The target is a cupin domain-containing protein from Microbacterium: MTPQPNIDSVDAFDLTILRDRIPRDQDAGGDPSVGSKVLFNFGSTELGIWDMGVGAMYDVEIDEAFVVLEGEGTVDVLDASGLVAETTVLRAGIVGRLYAGTRTRWTVTRTLRKVYIAPAEAPTQA

The starting binder is a 114-residue nanobody (VHH): QVQLVESGGGLVQVGGSLRLSCVVSGSLSHKSYMGWYRQAPGKRREMVADIYWNGDTNYAGSVKGRFTISRDNAKKTSYLQMNNVKPEDTGVYYCRLRSSGVYWGQGTQVTVSS

Co-folded model of the target and the binder:
């Protein structure tokens, strides 16, 4: 039986994150691959790592905050017509806030890794 | 508009196998969980299995070792392979997606007969 550690730590730069192909209808160019892995759950909070390879994709966001660790790109918020409403440049050190249901387009020019923090899954309503 | 379409339900003999599928239409979060829940008559809906985008799985104790969940991210599809089914596995099976919100399919009946 393994004792509970006093510190539970992960080197976020030394993680291997398996990336998978995205849905064809969400490929916005270059067939990028995306991976994510939950690292910790504590209280009502999930913390994980998200990787995106070079390329562009459409996504639908969960409620989250994030910190970019490495990579380069942009994230666009899209309006109901699919037009860009706002753009944020992504590079190491950018801290961002995404709201559930927001439609986005991510464009990555150097493989991007971010830590994300999000609410843990809420109980199912009976 | 997100919709979930289940298929594969039906009648299966005790000890037999059945495979359920669920296809998601609309955009899928790359931090999503896909899962299966079931409801027997007179009982509350209970979790059977779920699977995170990266393939990490969780199972209810009553199905562990008999059921396997998998997903194909490119096709926005989850699968529940039900092996060695028992009478207590009878119920309506619902596909569930946690993506930008929580979505449910309409359910598919699984009936285990002797």
């Amino acid at each position: 039986m393994t004792p509970q550690p006093n510190i539970d730590s992960v080197d976020a730069f030394d993680l291997t994150i398996l990336r998978d192909r995205i849905p064809r209808d969400q490929d916005a160019g270059g067939d990028p691959s995306v991976g994510s892995k939950v690292l910790f759950n504590f209280g009502s909070t999930e913390l994980g790592i998200w990787d995106m390879g070079v390329g562009a994709m459409y996504d639908v966001e969960i409620d989250e905050a994030f910190v970019v660790l490495e990579g380069e790109g942009t994230v666009d918020v899209l309006d109901a017509s699919g037009l860009v409403a706002e753009t944020t440049v992504l590079r190491a050190g950018i801290v961002g806030r995404l709201y559930a249901g927001t439609r986005t387009r991510w464009t990555v020019t150097r493989t991007l890794r971010k830590v994300y923090i999000a609410p843990a899954e809420a109980p199912t309503q009976a | 508009q997100v919709q979930l379409v289940e298929s594969g339900g039906g009648l299966v003999q005790v000890g037999g196998s059945l495979r359920l599928s669920c296809v998601v239409s609309g955009s899928l979060s790359h931090k999503s969980y896909m899962g299966w829940y079931r409801q027997a008559p007179g009982k509350r809906r209970e979790m059977v299995a779920d699977i995170y985008w990266n393939g990490d799985t969780n199972y209810a104790g009553s199905v562990k070792g008999r059921f396997t969940i998998s997903r194909d991210n490119a096709k926005k599809t989850s699968y529940l392979q039900m092996n060695n089914v028992k009478p207590e596995d009878t119920g309506v099976y619902y596909c569930r997606l946690r993506s930008s919100g929580v979505y449910w399919g309409q359910g598919t009946q699984v009936t285990v007969s002797s």

The site spans several target strands and the loops and short helix beside them. The binder's CDR1 runs from target Ile22 and Gln26 across to Trp50, Ile62 and Glu64. CDR2 lies along target Val34 to Val38, while CDR3 pairs arginines with target Glu46 and Glu121.

All structures and outcomes here are computed predictions, and none is an experimental measurement. Numbering is sequential along each chain, not by an antibody scheme. Each candidate is made from, and compared with, the best design so far, called the template.

The first candidate is S29Y+S100T. Both binder serines, one in CDR1 and one in CDR3, brush the target around Val60 and Ile62. Predicted affinity falls sharply, and no reliable bound arrangement emerges. Tyrosine may be too large for position 29, though its effect cannot be separated from that of the threonine.

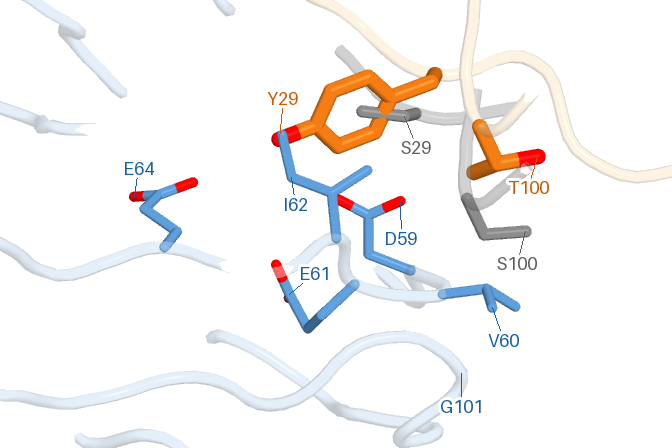
S29Y+S100T near target Asp59 to Ile62 and Gly101, with old side chains in gray, new ones in orange and target residues in blue. These views use one predicted model apiece and draw its polar contacts as dashes; the description keeps to bonds found in a majority of the models.

In L28G+S29E, the outgoing Leu28 hydrogen-bonds through its backbone to target Gln26, and Ser29 sits by target Asp59. The pair greatly weakens modelled binding, leaving the binder's placement uncertain. Glycine may loosen the loop, and glutamate would bring a negative charge to an already acidic patch.

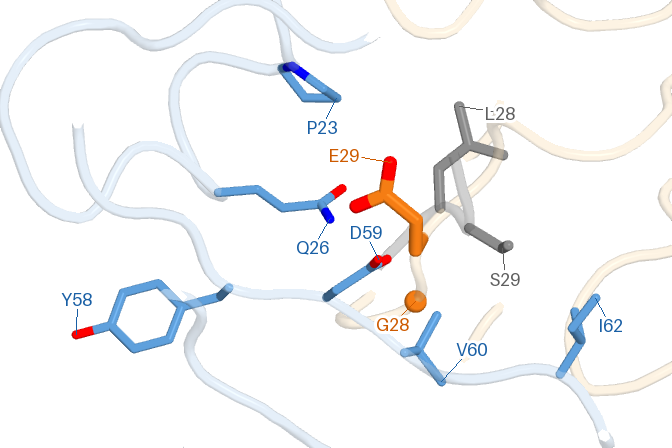
L28G+S29E laid onto the template's pose, near target Gln26, Asp59, Val60 and Ile62.

G26Q+S27Y+L28Y alters three consecutive CDR1 residues. Binder Gly26 grazes target Gln26, Ser27 rests against target Val60, and Leu28 makes the backbone bond to target Gln26. Predicted engagement of the target intensifies, and this candidate becomes the template.

Binder Tyr27 hydrogen-bonds to the backbone of target Asp25 and lies against Asp25, Gln26, Tyr58 and Val60. Binder Tyr28 keeps the backbone bond and covers target Pro23, while the new glutamine remains peripheral. In CDR2, Trp53 gains contact with target Ile22 and Val34, and Asn54 bonds to the backbone of target Ser36. The rings probably help by burying more surface, but no single change can be credited.

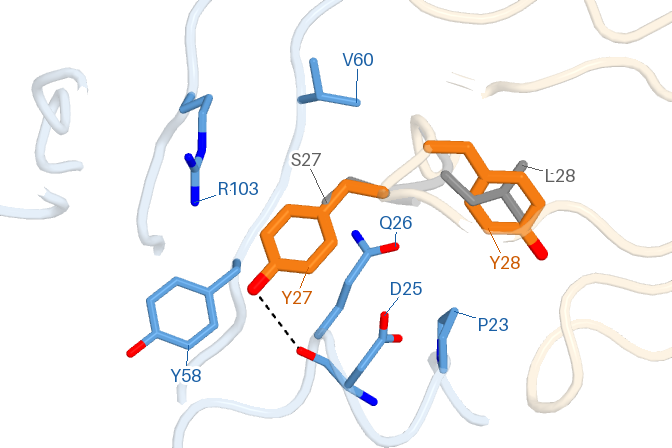
S27Y+L28Y among target Pro23, Asp25, Gln26, Tyr58 and Val60.

Next is K31Q+D56Q. Binder Lys31 lies against target Trp50, Ile62 and Tyr116 and forms a salt bridge with Glu64, despite the nearby target Lys114. Binder Asp56, in CDR2, only skims target Lys37. Computed binding is far weaker than the template's. Gln31 keeps the nonpolar contacts but offers target Glu64 a neutral hydrogen bond, Gln56 has no lasting partner, and binder Trp53 loses its bond to target Val34. The missing charge pair is the likeliest cause.

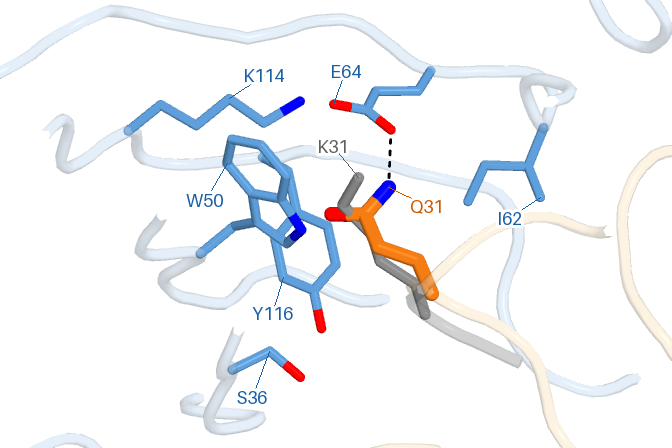
K31Q among target Trp50, Ile62, Glu64, Lys114 and Tyr116.

Y27F+Y28R+D56G replaces the two tyrosines that cover the target around Pro23 and Gln26, along with the peripheral Asp56. Expected affinity drops steeply, and the complex has no dependable geometry. Losing the ring at 28 or the hydroxyl at 27 could matter, as could a more flexible CDR2, but there are no new contacts to decide among them.

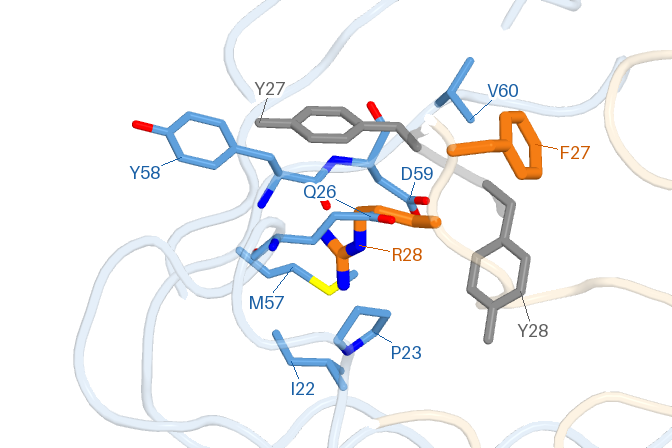
Y27F+Y28R laid onto the template's pose, near target Pro23, Gln26, Tyr58 and Val60.

Y27R+Y52R+S100H involves all three binder loops. Tyr27 sits against the target helix, Tyr52 hydrogen-bonds to target Ser36 and Tyr116, and Ser100 lies loosely by target Val60 and Gly101. The changes leave predicted binding about the same, so the template stays.

Arg27 preserves most of the tyrosine's contacts, including the bond to target Asp25. Arg52 trades the two hydrogen bonds for a salt bridge with target Glu46, and His100 settles against target Val60 and Gly101. Binder Tyr33 loses its own bond to target Glu46, so gains and losses may cancel.

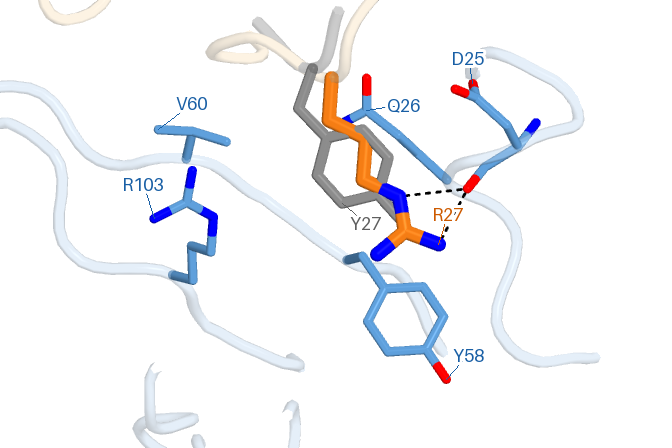
Y27R beside target Asp25, Gln26, Tyr58 and Val60.

H30F+N58K pairs an interface position with one outside it. Binder His30 sits among target Ile22, Val34 and Met57 and hydrogen-bonds to Asp59, whereas binder Asn58 has no regular contact. Modelled engagement grows stronger, and both changes enter the template.

Phe30 gives up the bond to target Asp59 but keeps those neighbors, reaches target Pro23 and Gln26, and bonds through its backbone to target Ser36. A nonpolar ring plausibly suits this largely hydrophobic pocket. Lys58 makes no lasting contact, although its charge could help indirectly against an acidic target.

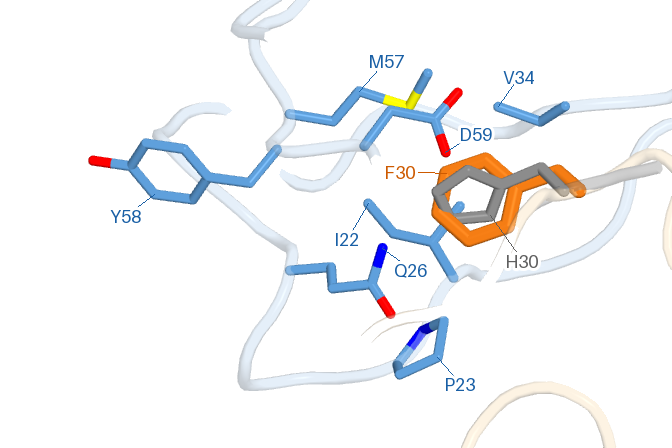
H30F among target Ile22, Pro23, Gln26, Val34, Met57 and Asp59.

S29P+K31Y changes the binder residues flanking Phe30: Ser29, lightly in touch with target Asp59, Val60 and Ile62, and Lys31, the partner of target Glu64. Predicted binding is much weaker than the template's, with no well-defined placement. Tyrosine cannot supply the salt bridge, and proline may force the loop into an unsuitable shape.

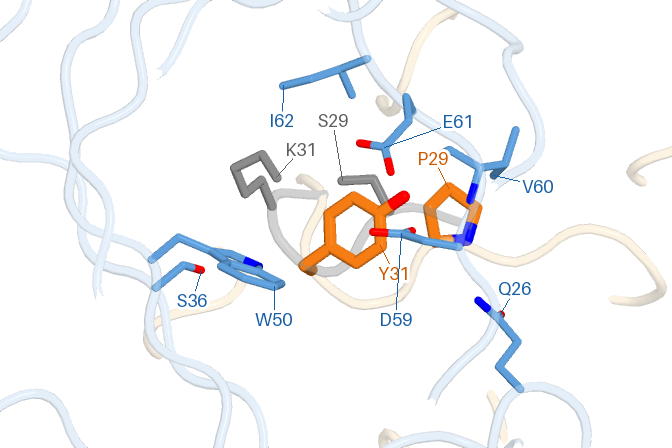
S29P+K31Y laid onto the template's pose, near target Trp50 and Asp59 to Ile62.

Q26Y+S29Y puts rings at two lightly engaged positions, binder Gln26 beside target Gln26 and binder Ser29 beside target Val60. Computed affinity decreases greatly, and the binder finds no convincing position. Every candidate that has replaced Ser29 has fared badly, which suggests a need for a small residue there, although each carries a second change.

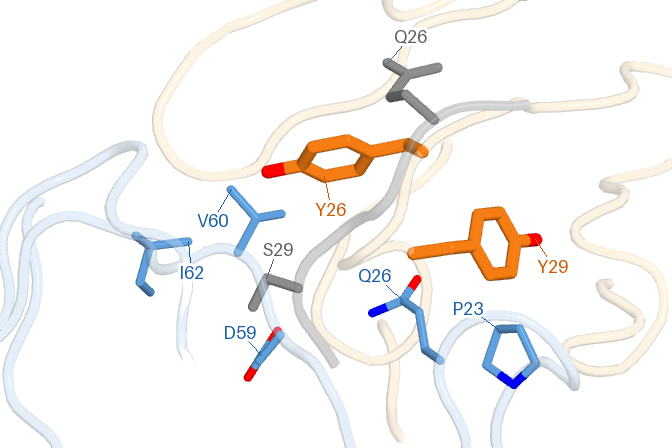
Q26Y+S29Y laid onto the template's pose, near target Pro23, Gln26, Asp59, Val60 and Ile62.

Y27S+Y28F+F30S changes three CDR1 rings, which together cover the target from Ile22 to Gln26 and from Met57 to Val60. It leaves expected binding essentially unchanged and is not carried forward. Ser27 touches only target Gln26, while Phe28 retains the tyrosine's contacts, so that hydroxyl appears dispensable. Ser30 meets target Val34 and hydrogen-bonds to target Trp50, which may partly repay the lost surface.

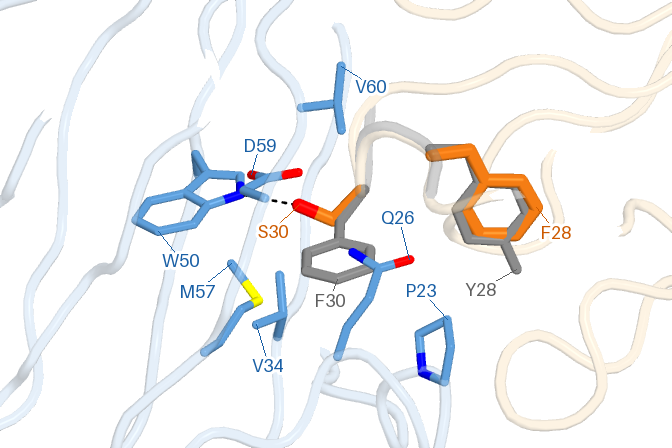
Y28F+F30S near target Pro23, Gln26, Val34, Trp50 and Met57.

Y27S+F30S+R98K combines the same two serines with a change at binder Arg98, which forms a salt bridge with target Glu46 and leans on Glu121. Predicted engagement holds about level, and the template is kept. Ser30 again bonds to target Trp50, and Lys98 stays against target Glu121 without the bridge. The contacts do not fully explain why so many losses cost so little.

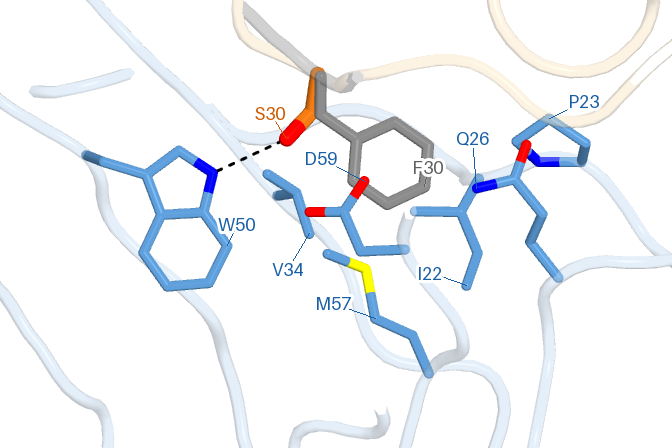
F30S among target Ile22, Val34, Trp50, Met57 and Asp59.

F30E+N54D+R98K acts on binder Phe30 in its pocket, Asn54 at the edge of target Ser36 and Lys37, and Arg98 opposite target Glu46. This candidate's modelled binding is far below the template's, and its position is unresolved. Since R98K is tolerated in the previous combination, suspicion falls on the new acids. Glu30 in particular would put a charge among nonpolar residues and next to target Asp59.

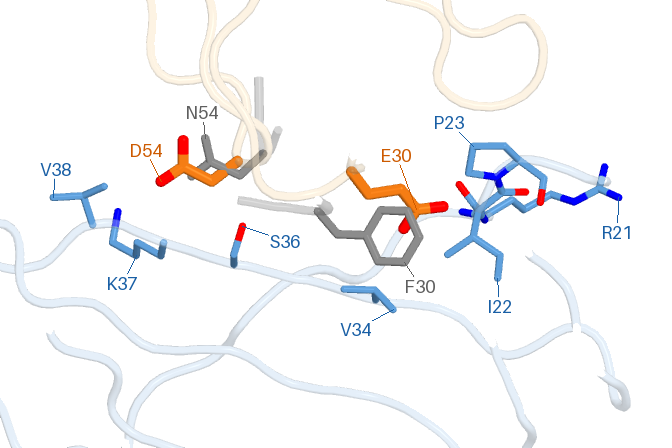
F30E+N54D laid onto the template's pose, near target Ile22, Val34, Ser36 and Lys37.

Y28L+K31R restores leucine where binder Tyr28 covers target Pro23, and enlarges the cation facing target Glu64. Predicted affinity decreases. Arg31 bridges to both target Glu46 and Glu64, but Leu28 and binder Phe30 are out of contact with target Pro23, and binder Tyr27 loses its bond to target Asp25. The extra bridge apparently does not offset a looser hold around the helix, which either change could cause.

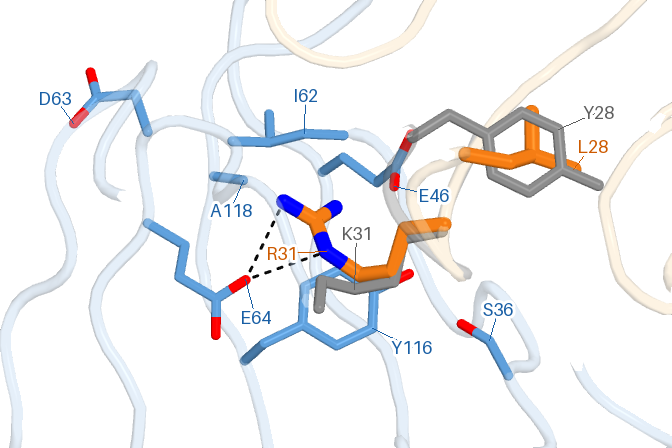
Y28L+K31R, with target Glu46, Ile62, Glu64 and Tyr116.

K31F+Y52A+W53Y replaces the lysine paired with target Glu64 and two CDR2 aromatics. Binder Tyr52 bonds to target Ser36 and Tyr116, while Trp53 contacts target Ile22 and Gly35 and bonds to the Val34 backbone. The set severely weakens computed binding and yields no trustworthy arrangement. Removing several polar anchors at once probably leaves too little to position the binder on the strands.

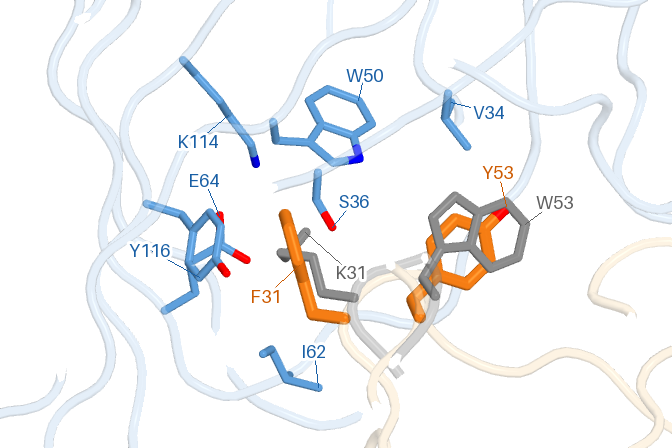
K31F+W53Y near target Val34, Ser36, Trp50, Glu64 and Tyr116.

In Y33S+W53F+D56Y, binder Tyr33 starts out bonded to target Glu46, Trp53 to the target Val34 backbone, and Asp56 just within reach of target Lys37. Expected engagement wanes markedly. Ser33 bonds to target Glu121 instead, Phe53 touches target Val34 but has no ring NH to donate, and Tyr56 finds no stable partner. Binder Tyr52 also loses target Ser36 and Lys37, suggesting that CDR2 sits less well along the strand.

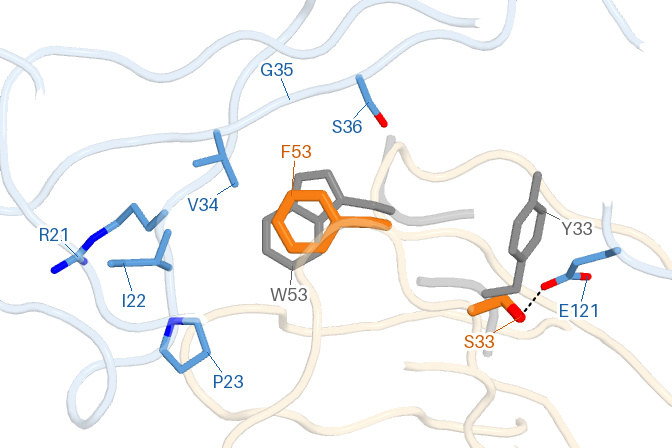
Y33S+W53F, with target Ile22, Val34, Gly35, Ser36 and Glu121.

Q26G+F30S+Y52L trims three binder side chains: the peripheral Gln26, Phe30 in its pocket, and Tyr52 along target Ser36 to Val38. Predicted binding is much poorer than the template's. The binder adopts a different pose, with Gly26 and Ser30 only grazing the target around Glu121 and Leu52 disengaged. F30S is tolerated in two other combinations, so Y52L is the stronger suspect.

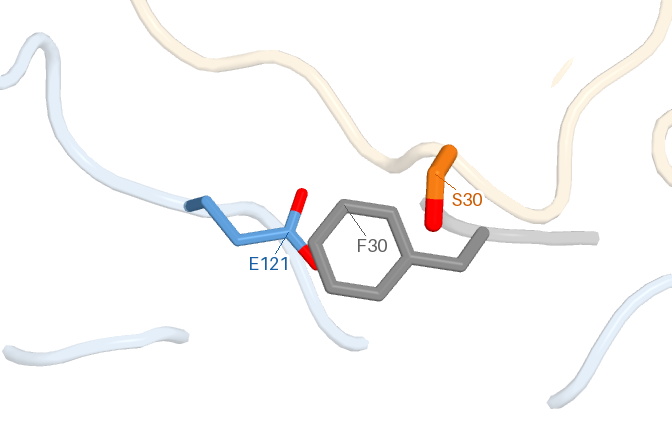
F30S near target Glu121, with the template laid onto the new pose.

Y27K+N54Q changes binder Tyr27, which spans target Asp25 to Val60 across the surface, and Asn54, lightly touching target Ser36 and Lys37. Modelled affinity declines. Lys27 keeps target Gln26 and Tyr58 but loses Asp25 and Val60. Gln54 gains bonds to the backbone of target Leu18 and Ser36, yet neighboring binder Trp53 leaves target Gly35. Because arginine and serine at 27 appear in neutral candidates, the lost ring is an incomplete explanation, and Gln54 may disturb CDR2.

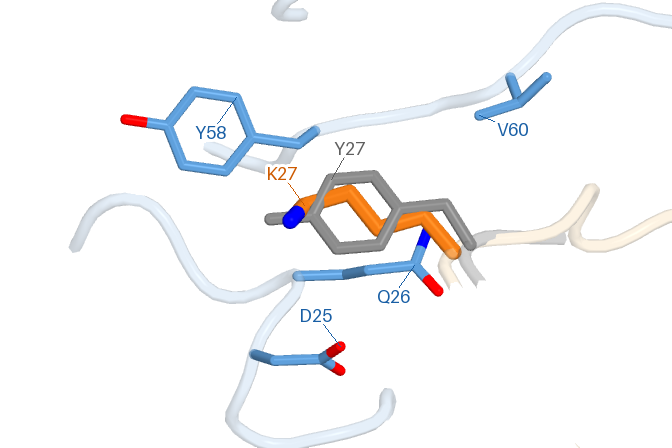
Y27K beside target Asp25, Gln26, Tyr58 and Val60.

Y52L+R98Y replaces the binder tyrosine bonded to target Ser36 and Tyr116 and the arginine paired with target Glu46. The pair substantially weakens predicted binding. Leu52 merely brushes target Val38, and Tyr98 rests on target Ala120 and Glu121 without a salt bridge. Lys98 also lacks that bridge in a neutral candidate, so the likelier problem is that leucine cannot make polar contacts from position 52, as tyrosine and arginine do.

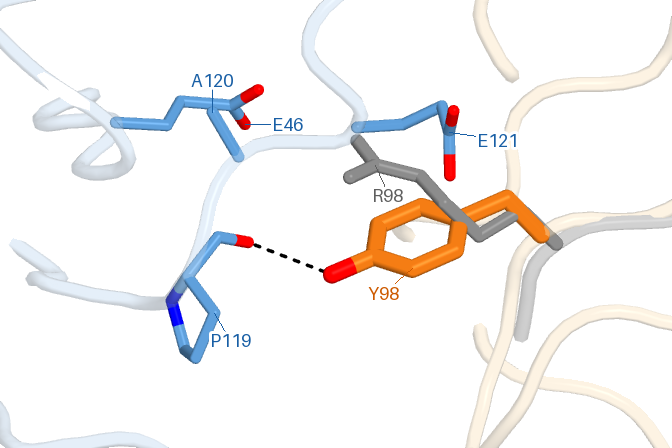
R98Y beside target Glu46, Pro119, Ala120 and Glu121.

Y33F+R96N alters two binder residues facing acids: Tyr33, hydrogen-bonded to target Glu46, and Arg96, salt-bridged to target Glu121. Computed engagement falls a long way. Phe33 makes only glancing contact with target Val38 and Glu46, Asn96 has no lasting partner, and binder Tyr28 slips off target Pro23. At least one of the two polar links probably matters, but this pair cannot show which.

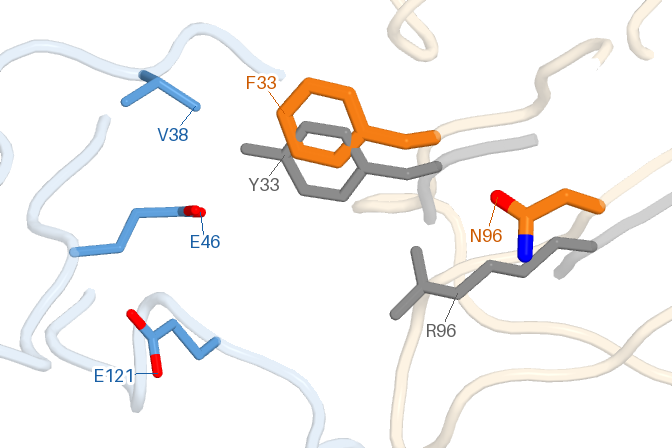
Y33F+R96N near target Val38, Glu46 and Glu121.

The best design overall carries G26Q+S27Y+L28Y+H30F+N58K. Its interface is modelled with confidence, and it is predicted to bind far better than the starting nanobody.

Its sequence is: QVQLVESGGGLVQVGGSLRLSCVVSQYYSFKSYMGWYRQAPGKRREMVADIYWNGDTKYAGSVKGRFTISRDNAKKTSYLQMNNVKPEDTGVYYCRLRSSGVYWGQGTQVTVSS

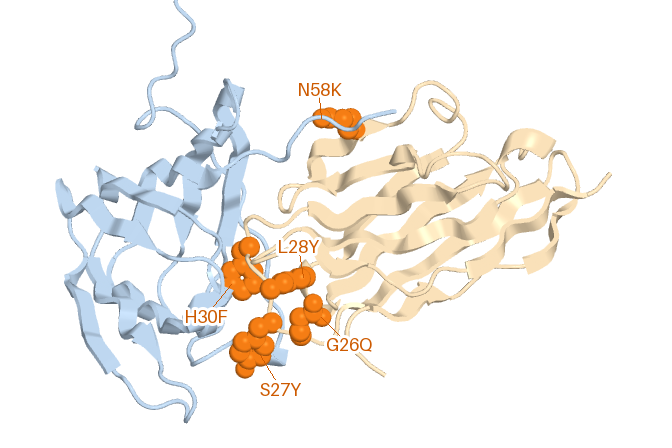
The final complex, with the target in pale blue, the binder in pale orange and side chains that differ from the start as orange spheres.

The predictions favor a binder that meets this target's acids with cations and hydrogen-bond donors while covering the nonpolar surface next to them. Since all changes come in groups, each positional preference is an inference. The core appears to be binder Lys31 against target Glu64, Tyr33 against target Glu46, and Arg96 against target Glu121. Along the target strand from Val34 to Val38, the favored binder residues are tryptophan at 53 and a long side chain with a polar tip at 52, either tyrosine or, in one combination, arginine.

Around target Pro23 and the helix, the predictions favor an aromatic ring at binder position 28. Binder Tyr27 and Phe30 belong to the best design, but serines at both give comparable results in two candidates, and lysine can stand in for binder Arg98 in one of them.

The changes to avoid in the binder, on these predictions, are bulky, acidic or proline replacements for Ser29, a neutral residue at 31, leucine or alanine at 52, new acids at 30 and 54, and loss of the side-chain donors at 33 and 53 or the charge at 96.